The target is a thioredoxin-like fold domain-containing protein from Leptospira.

Target sequence: MIKRKIQLSWKNVSLFSLSLIGTSWLGFSVWNYWNNMKIDPWKRSADSPARILAEKNGKLILFLIEPETCFDCKEIRIVLEDLPELKNRFVFDSIGEKEDPTRYEAISLDDRYSEELEALANGRGAWGVKNVSDEILFLKKGVPGIKEGTILLELAEKNRFRSKEEESLKQP

Starting minibinder sequence: MEFSKEEVKEMIKNYPEELVEMLERNESEDLARVVMLYLSSLDDELKRRFLRAYFLGNIKEIKKVFEEAKEQ

Folding the sequences together gives this model.
């Protein structure tokens, strides 16, 4: 009868344990990344320049969803991006199919935009307002008109009043 | 409801006040788009003035743009 003694040196046990920890950490990191991409498509835009600037200045985000072929997007920009009446009230964010395909694809998978998908497929563009917490306050398609102008200015004023109220409650 | 450039041209020429009322109701986003396209075919500056006035609710300026378009 042969008696076998399995000897694991302390050095070999340590190397094996570190290898298992490293492999598990990599596997967990990949799994976490995968799940975050699947569950929350807006996480990819969490640190966008527009969100950072909007948070810093206490402003809402006025965004444009721009398909690669967009017949109306130049005209929408003339109203939303360039008007002096809006420039100081919102942070403008452009989500172009060509320039930002990852965020654009996330929109096509997001049920909140379901009514706008046909307009985007037809090259019209869609636009809206959201806060820094990714809550959509307003969505529209096509060229903004009188009703949208009233709504946007009311949203901006409501946000300014709430921000001032929150700031005074934080007085030392 | 669909609108054509020819219908918009006719309305600017003969029924500008009715066209403004239809735009104020904002019940057909296709109407504003066709108006914009017609004005752009005449003069890009007329289009820009329309877009700004339409958003701001400046009815007087919209009518002024239509009068200038009629002269072209």
């Amino acid at each position: 009868m042969i008696k076998r003694k399995i000897q694991l040196s302390w050095k070999n046990v340590s190397l094996f344990s570190l290898s298992l920890i490293g492999t598990s950490w990599l596997g967990f990191s990949v799994w976490n990344y995968w799940n975050n991409m699947k569950i929350d498509p807006w996480k990819r835009s969490a640190d966008s320049p527009a969100r950072i600037l909007a948070e810093k200045n206490g402003k809402l985000i006025l965004f444009l969803i721009e398909p690669e072929t967009c017949f109306d997007c130049k005209e929408i920009r003339i109203v939303l991006e360039d008007l002096p009446e809006l420039k100081n009230r919102f942070v403008f964010d452009s989500i172009g199919e060509k320039e930002d395909p990852t965020r654009y694809e996330a929109i096509s998978l997001d049920d909140r935009y379901s009514e706008e998908l046909e307009a985007l497929a037809n090259g019209r563009g869609a636009w809206g307002v959201k806060n820094v917490s990714d809550e959509i306050l307003f969505l529209k398609k096509g060229v903004p008109g009188i009703k949208e102008g009233t709504i946007l200015l009311e949203l901006a004023e409501k946000n300014r009043f709430r921000s001032k109220e929150e700031e005074s409650l934080k007085q030392p | 409801m669909e609108f054509s450039k020819e219908e918009v041209k006719e309305m600017i020429k003969n029924y500008p006040e009715e066209l403004v009322e239809m735009l104020e109701r904002n019940e057909s986003e296709d109407l504003a788009r066709v108006v914009m396209l017609y004005l752009s075919s005449l003069d890009d500056e007329l289009k820009r003035r329309f877009l700004r006035a339409y958003f701001l609710g400046n009815i007087k300026e919209i009518k002024k743009v239509f009068e200038e378009a009629k002269e072209q």

Every structure and every effect on binding described here is a computed prediction rather than a measurement.

Would E29K/R33K/K47R/L56R likely compromise the binder's hold on the target? Yes, the predicted hold weakens, so the starting design remains the template for further mutations. Binder Lys29 trades contact with target Lys141 for a salt bridge to Glu148 and a hydrogen bond to the Val143 backbone. Binder Arg47 keeps a bridge to target Glu75 and Arg56 forms one with Glu85, but Lys33 loses the bridge to Asp72. The new charge pairs apparently do not repay what is lost.

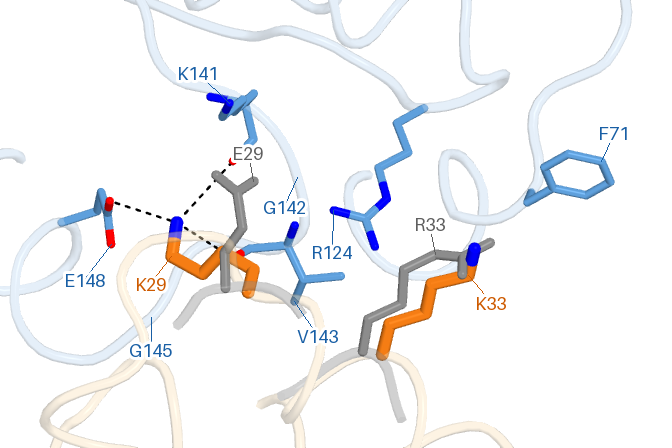
E29K/R33K near target Arg124, Lys141, Val143 and Glu148, with old side chains gray, new ones orange and target residues blue. In every panel, a dashed line is a polar contact in that particular model; the discussion ignores those that don't recur across predictions.

Is predicted binding lower or higher after D30G/M36F/F55D/L56I? Far lower, and the variant cannot be placed reliably. In the template, binder Phe55 sits among target Val79, Leu83, Leu86, Pro144, Gly149 and Leu152. A charged aspartate probably suits this greasy pocket poorly, though the variant also removes binder Asp30, which pairs with target Arg124.

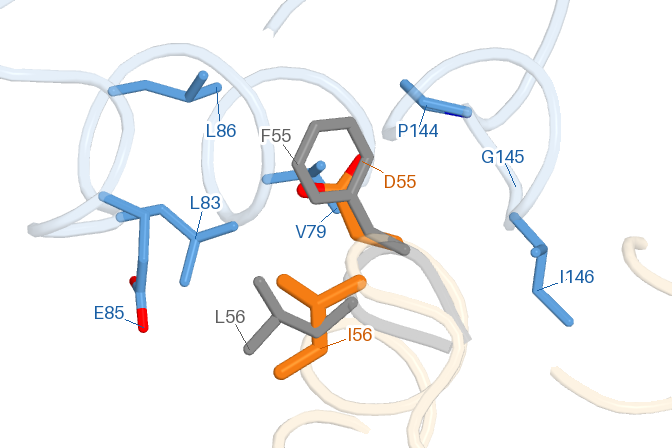
F55D/L56I laid onto the template's pose, near target Val79, Leu83, Glu85 and Leu86.

How does the L51F/Y54Q variant bind compared with the template? Much more weakly, by prediction, with no dependable docked structure. Binder Leu51 normally rests against target Glu75 and Ile78, while binder Tyr54 covers target Pro144, Gly145 and Ile146. Crowding at the first site or loss of the ring at the second could be responsible.

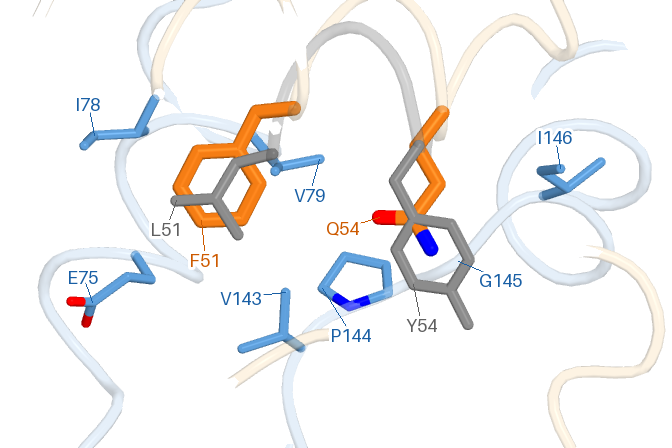
L51F/Y54Q with target Glu75, Ile78, Pro144 and Ile146.

What effect does N26Y/R33K/K47L/L51F have on binding? The computed effect is strongly unfavourable, and the new contacts are uncertain. The mutations replace binder Arg33 and Lys47, partners of target Asp72 and Glu75. Phenylalanine again appears at binder position 51, which casts suspicion on its bulk without isolating it.

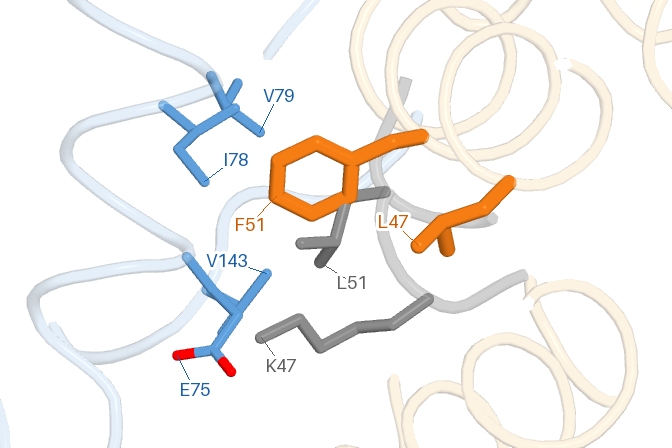
L51F/K47L with target Glu75, Ile78 and Val79.

Is R25Y/N26Q/L51K/F55W a gain-of-affinity change? No, predicted affinity falls sharply, and no clear binding arrangement emerges. Binder Arg25 and Asn26 have little contact to lose. The likelier problems are a charged lysine beside target Ile78 and a tryptophan too large for the pocket that holds binder Phe55.

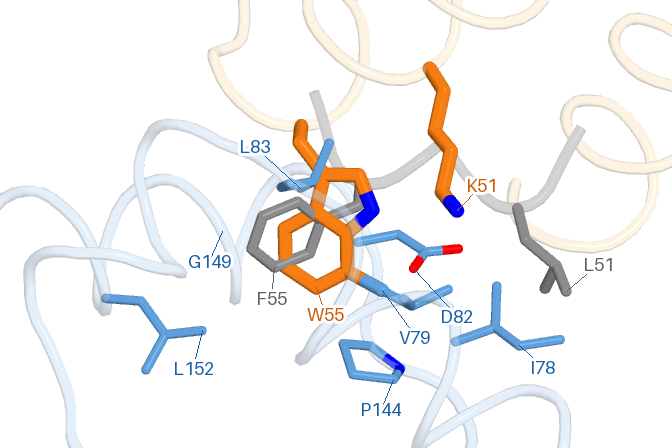
F55W/L51K with target Ile78, Val79, Leu83 and Leu152.

Will R48K/R52H let the binder engage the target more strongly? Yes, modelled binding improves, and this variant becomes the template. Binder Lys48 keeps the contact with target Ile78. Binder His52 gives up arginine's salt bridge to target Glu85, but stays against Leu83 while touching Ile78 and hydrogen bonding to its backbone. A ring seated on this helix may be worth more than the charge pair.

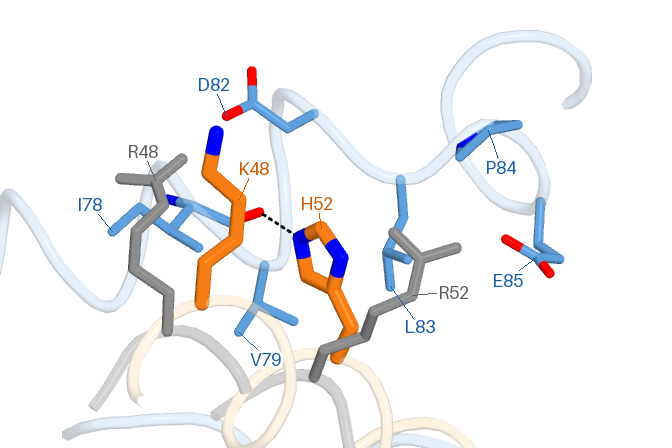
R52H/R48K with target Ile78, Leu83 and Glu85.

Would E29D/K47T/L51I/Y54M loosen the binder's hold? Yes, the expected hold is far weaker, and the binder's position is unresolved. In the template, binder Glu29 and Lys47 pair with target Arg124 and Glu75, and shorter side chains may not reach. The variant also reshapes binder Leu51 and removes the ring at 54, so several causes are plausible.

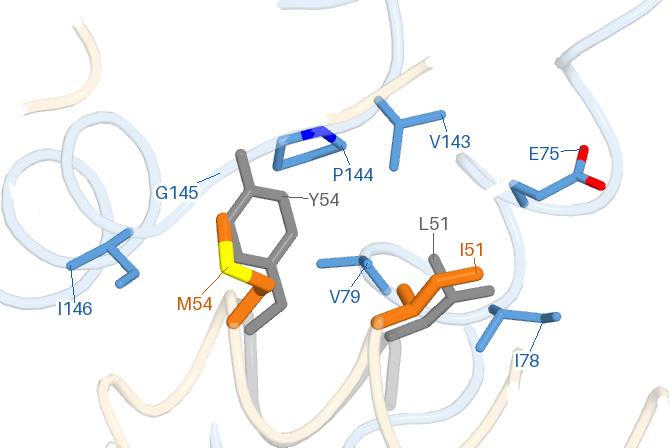
L51I/Y54M with target Glu75, Ile78, Gly145 and Ile146.

Does binding fall or rise after E24H/L56A? It is predicted to fall steeply. Binder Leu56 lies against target Leu83 and Glu85, whereas alanine makes no lasting contact. Binder His24 only grazes target Ile146, which Glu24 meets more fully. Thinner packing at both sites probably explains the loss.

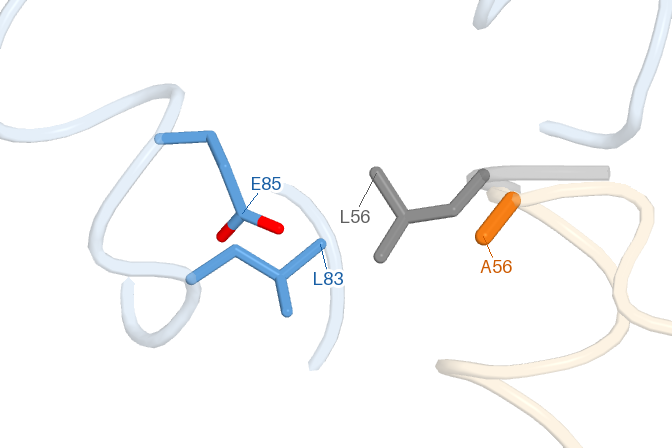
L56A with target Leu83 and Glu85.

How does E29R/L51A/F55R compare with the template? Its computed binding is much weaker, with no trustworthy placement. Binder Arg55 would bring charge into the hydrophobic pocket, Ala51 would offer target Ile78 less surface, and binder Arg29 would face the like charge of target Arg124. Any of these could hurt.

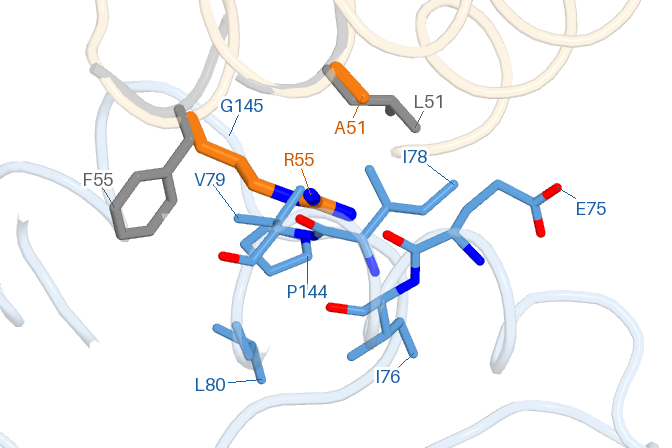
F55R/L51A laid onto the template's pose, near target Glu75, Ile78, Val79 and Pro144.

What does E24Y/N26A/F55L do to binding? Predicted binding suffers greatly. Binder Tyr24 still contacts target Ile146, and the backbone of binder Ala26 hydrogen bonds to target Lys147. Binder Leu55 stays in the pocket but no longer reaches target Leu83 or Leu152, suggesting that this site needs phenylalanine's size and shape as well as its hydrophobicity.

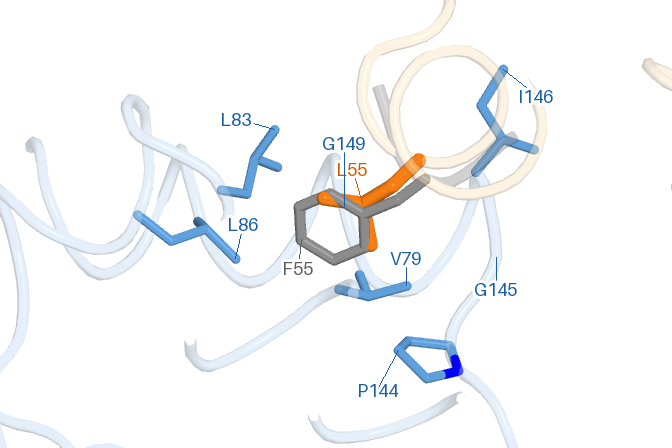
F55L with target Val79, Leu83, Leu86 and Pro144.

Does E24N/E29R/F55H/L56V gain affinity? No, modelled affinity drops heavily, and the contacts cannot be read with confidence. Histidine keeps a ring at binder position 55, but a smaller, more polar one that may fit poorly among the target's leucines. The loss of binder Glu29 and the shortening of Leu56 may add to the cost.

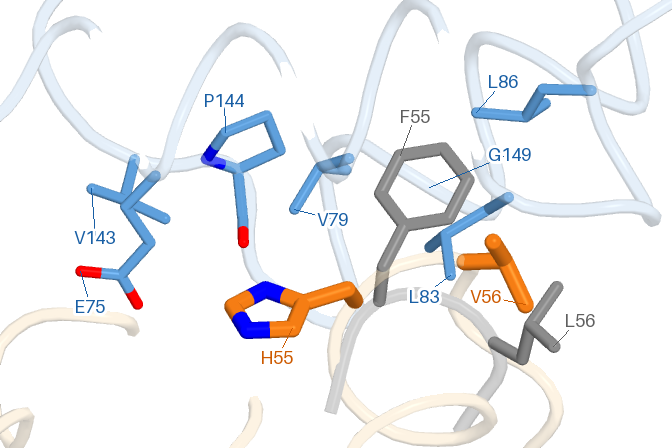
F55H/L56V with target Val79, Leu83, Leu86 and Pro144.

Will R25L/F55L/L56V make the binder engage more strongly? No, it is expected to engage far less strongly. Binder Leu55 again misses target Leu152, binder Val56 loses target Leu83, and binder position 25 loses its backbone hydrogen bond to target Lys147. Unchanged binder residues are affected too: Leu51 gains contact with target Val79, but His52 lets go of Ile78 and Arg33 loses its bridge to Asp72.

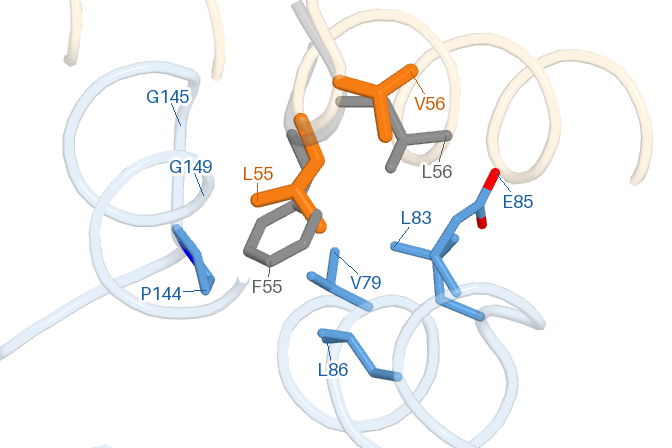
F55L/L56V with target Val79, Leu83, Glu85 and Leu86.

Is E29Q/K48Q/F55L likely to compromise the hold? Yes, the predicted loss is large, and the variant finds no well-defined seat. The glutamines remove the binder charge that pairs with target Arg124 and alter the side chain beside target Ile78. Leucine at binder position 55 recurs in another poor variant, strengthening the inference that it underfills the pocket.

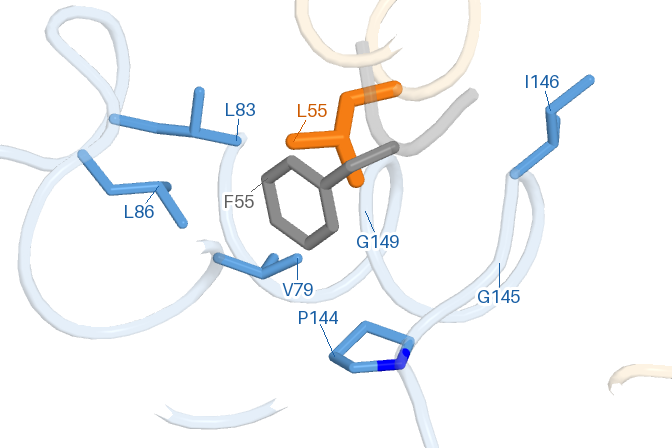
F55L with target Val79, Leu86, Pro144 and Gly149.

Is binding lower or higher after N26G/M36I/Y54H? Higher, by prediction, and this variant becomes the template. Binder His54 preserves tyrosine's contacts with target Gly145 and Ile146, including the backbone-to-backbone hydrogen bond to Ile146. Binder Ile36 keeps target Val143 but leaves Glu75, and binder Gly26 only brushes target Lys147. Elsewhere, binder Leu51 gains target Val79 while Arg33 loses its bridge to Asp72. These contacts do not clearly explain the gain.

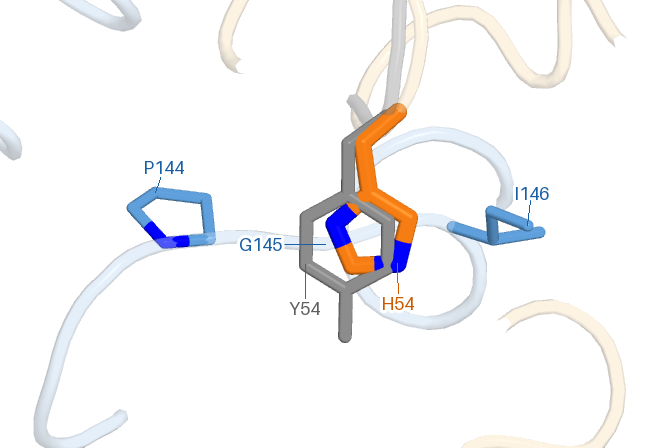
Y54H with target Pro144, Gly145 and Ile146.

How does L23D/D44E/K47E bind relative to the template? Its modelled binding is weaker. Binder Glu44 gains a salt bridge to target Lys74, and binder Asp23 merely skims target Gly145 and Ile146. Binder Glu47, however, replaces an attraction to target Glu75 with a like charge, and that repulsion plausibly outweighs the new bridge.

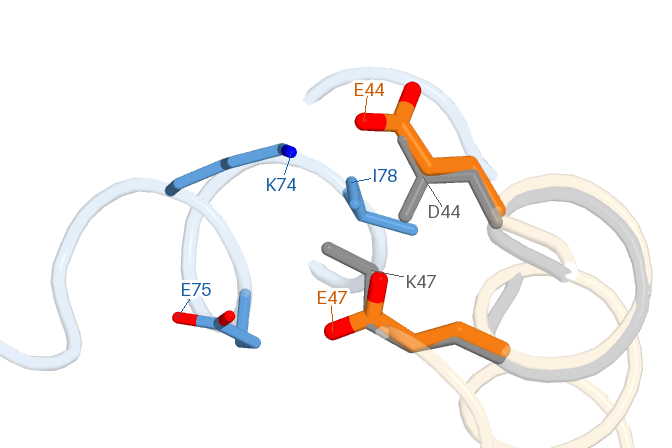
K47E/D44E with target Lys74, Glu75 and Ile78.

How does S28D/I36A/H52R/H54Y affect binding? The computed effect is about neutral, so the template stays. Binder Arg52 exchanges its hold on target Ile78 for the Glu85 bridge, and binder Ala36 loses target Val143. Meanwhile binder Ala32 picks up Val143, Tyr54 reaches target Pro144, and binder Arg33 settles against target Phe71 and Asp72. Binder Asp28 makes no lasting contact. Gains and losses seem to cancel.

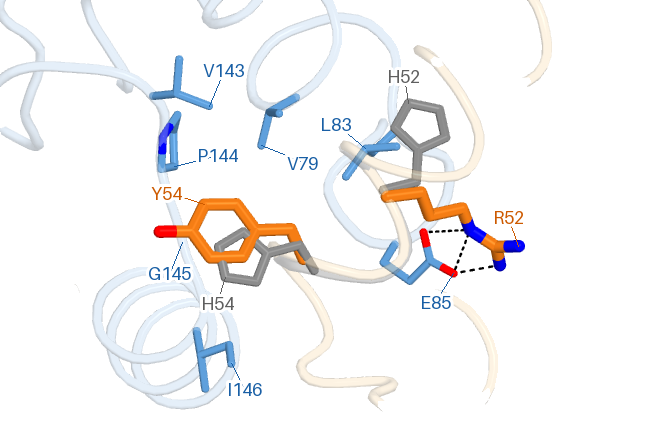
H54Y/H52R with target Leu83, Glu85, Pro144 and Ile146.

Is I36E/K47L/L56T a gain-of-affinity change? No, predicted affinity declines. Binder Glu36 puts a charge against hydrophobic target Val143, and binder Thr56 scarcely reaches target Leu83 and Glu85. Binder Leu47 gives up the bridge to target Glu75, although binder Arg33 takes it over. The polar replacements at 36 and 56 are therefore the likelier causes.

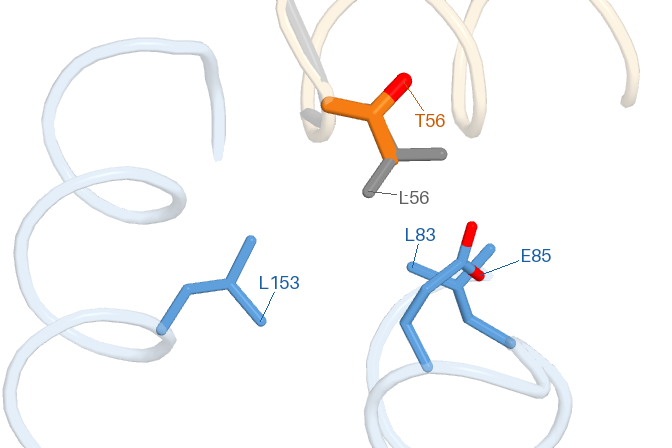
L56T with target Leu83, Glu85 and Leu153.

Will E24R/K47L/K48R/H52W let the binder engage more strongly? Yes, predicted binding strengthens, and these mutations are kept. Binder Trp52 retains histidine's contacts with target Ile78 and Leu83 and its hydrogen bond to the Ile78 backbone, while the larger ring extends to Asp82 and Pro84. Binder Arg24 and Arg48 meet target Ile146 and Ile78 more fully. Binder Leu47 forfeits the bridge to target Glu75 but removes a like charge near Lys74, which now pairs with binder Asp44. Tryptophan's wider coverage may help, though its share is not isolated.

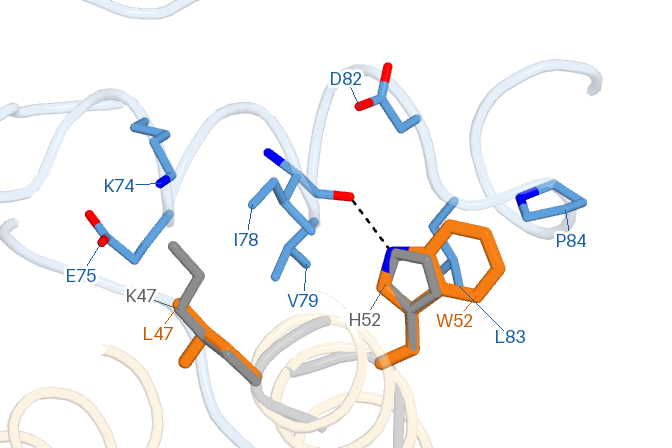
H52W/K47L with target Lys74, Glu75, Ile78, Asp82 and Pro84.

That variant is the best overall, with predicted binding far better than at the start. Its net mutations are E24R/N26G/M36I/K47L/R52W/Y54H, since position 48 returns to arginine.

Final sequence: MEFSKEEVKEMIKNYPEELVEMLRRGESEDLARVVILYLSSLDDELLRRFLWAHFLGNIKEIKKVFEEAKEQ

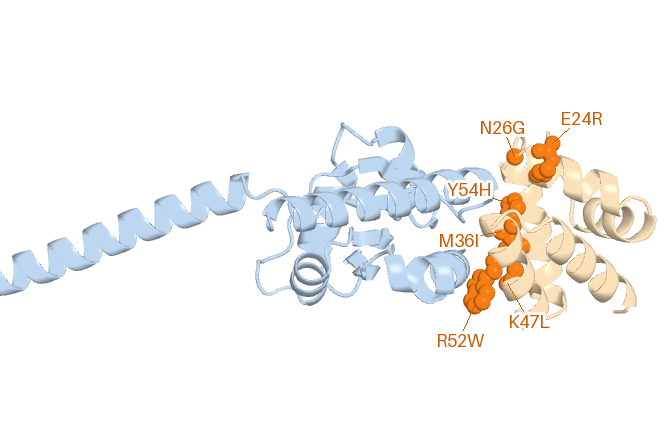
The final complex, with the target pale blue, the binder pale orange and side chains that differ from the start as orange spheres.

The predictions favor a binder whose fourth helix presents a closely fitted hydrophobic face. Binder Phe55 fills the pocket lined by target Val79, Leu83, Leu86, Pro144, Gly149 and Leu152, flanked by binder Leu51 and Leu56. Every variant that changes one of these three fares worse, though always alongside other mutations. Binder position 52 does well with a ring that can donate a hydrogen bond to the backbone of target Ile78. Position 54 accepts histidine or tyrosine, with its backbone bonded to target Ile146.

Around this core, the favored design sets an aliphatic side chain at binder position 36 against target Val143, and long side chains at binder positions 24 and 48 against target Ile146 and Ile78. Binder Glu29 and Asp44 pair with target Arg124 and Lys74, while position 47 can do without its salt bridge. The predictions argue against shrinking, enlarging or charging binder positions 51 and 55, trimming Leu56, placing acids at 36 or 47 near target Glu75, and counting on added salt bridges to offset losses elsewhere.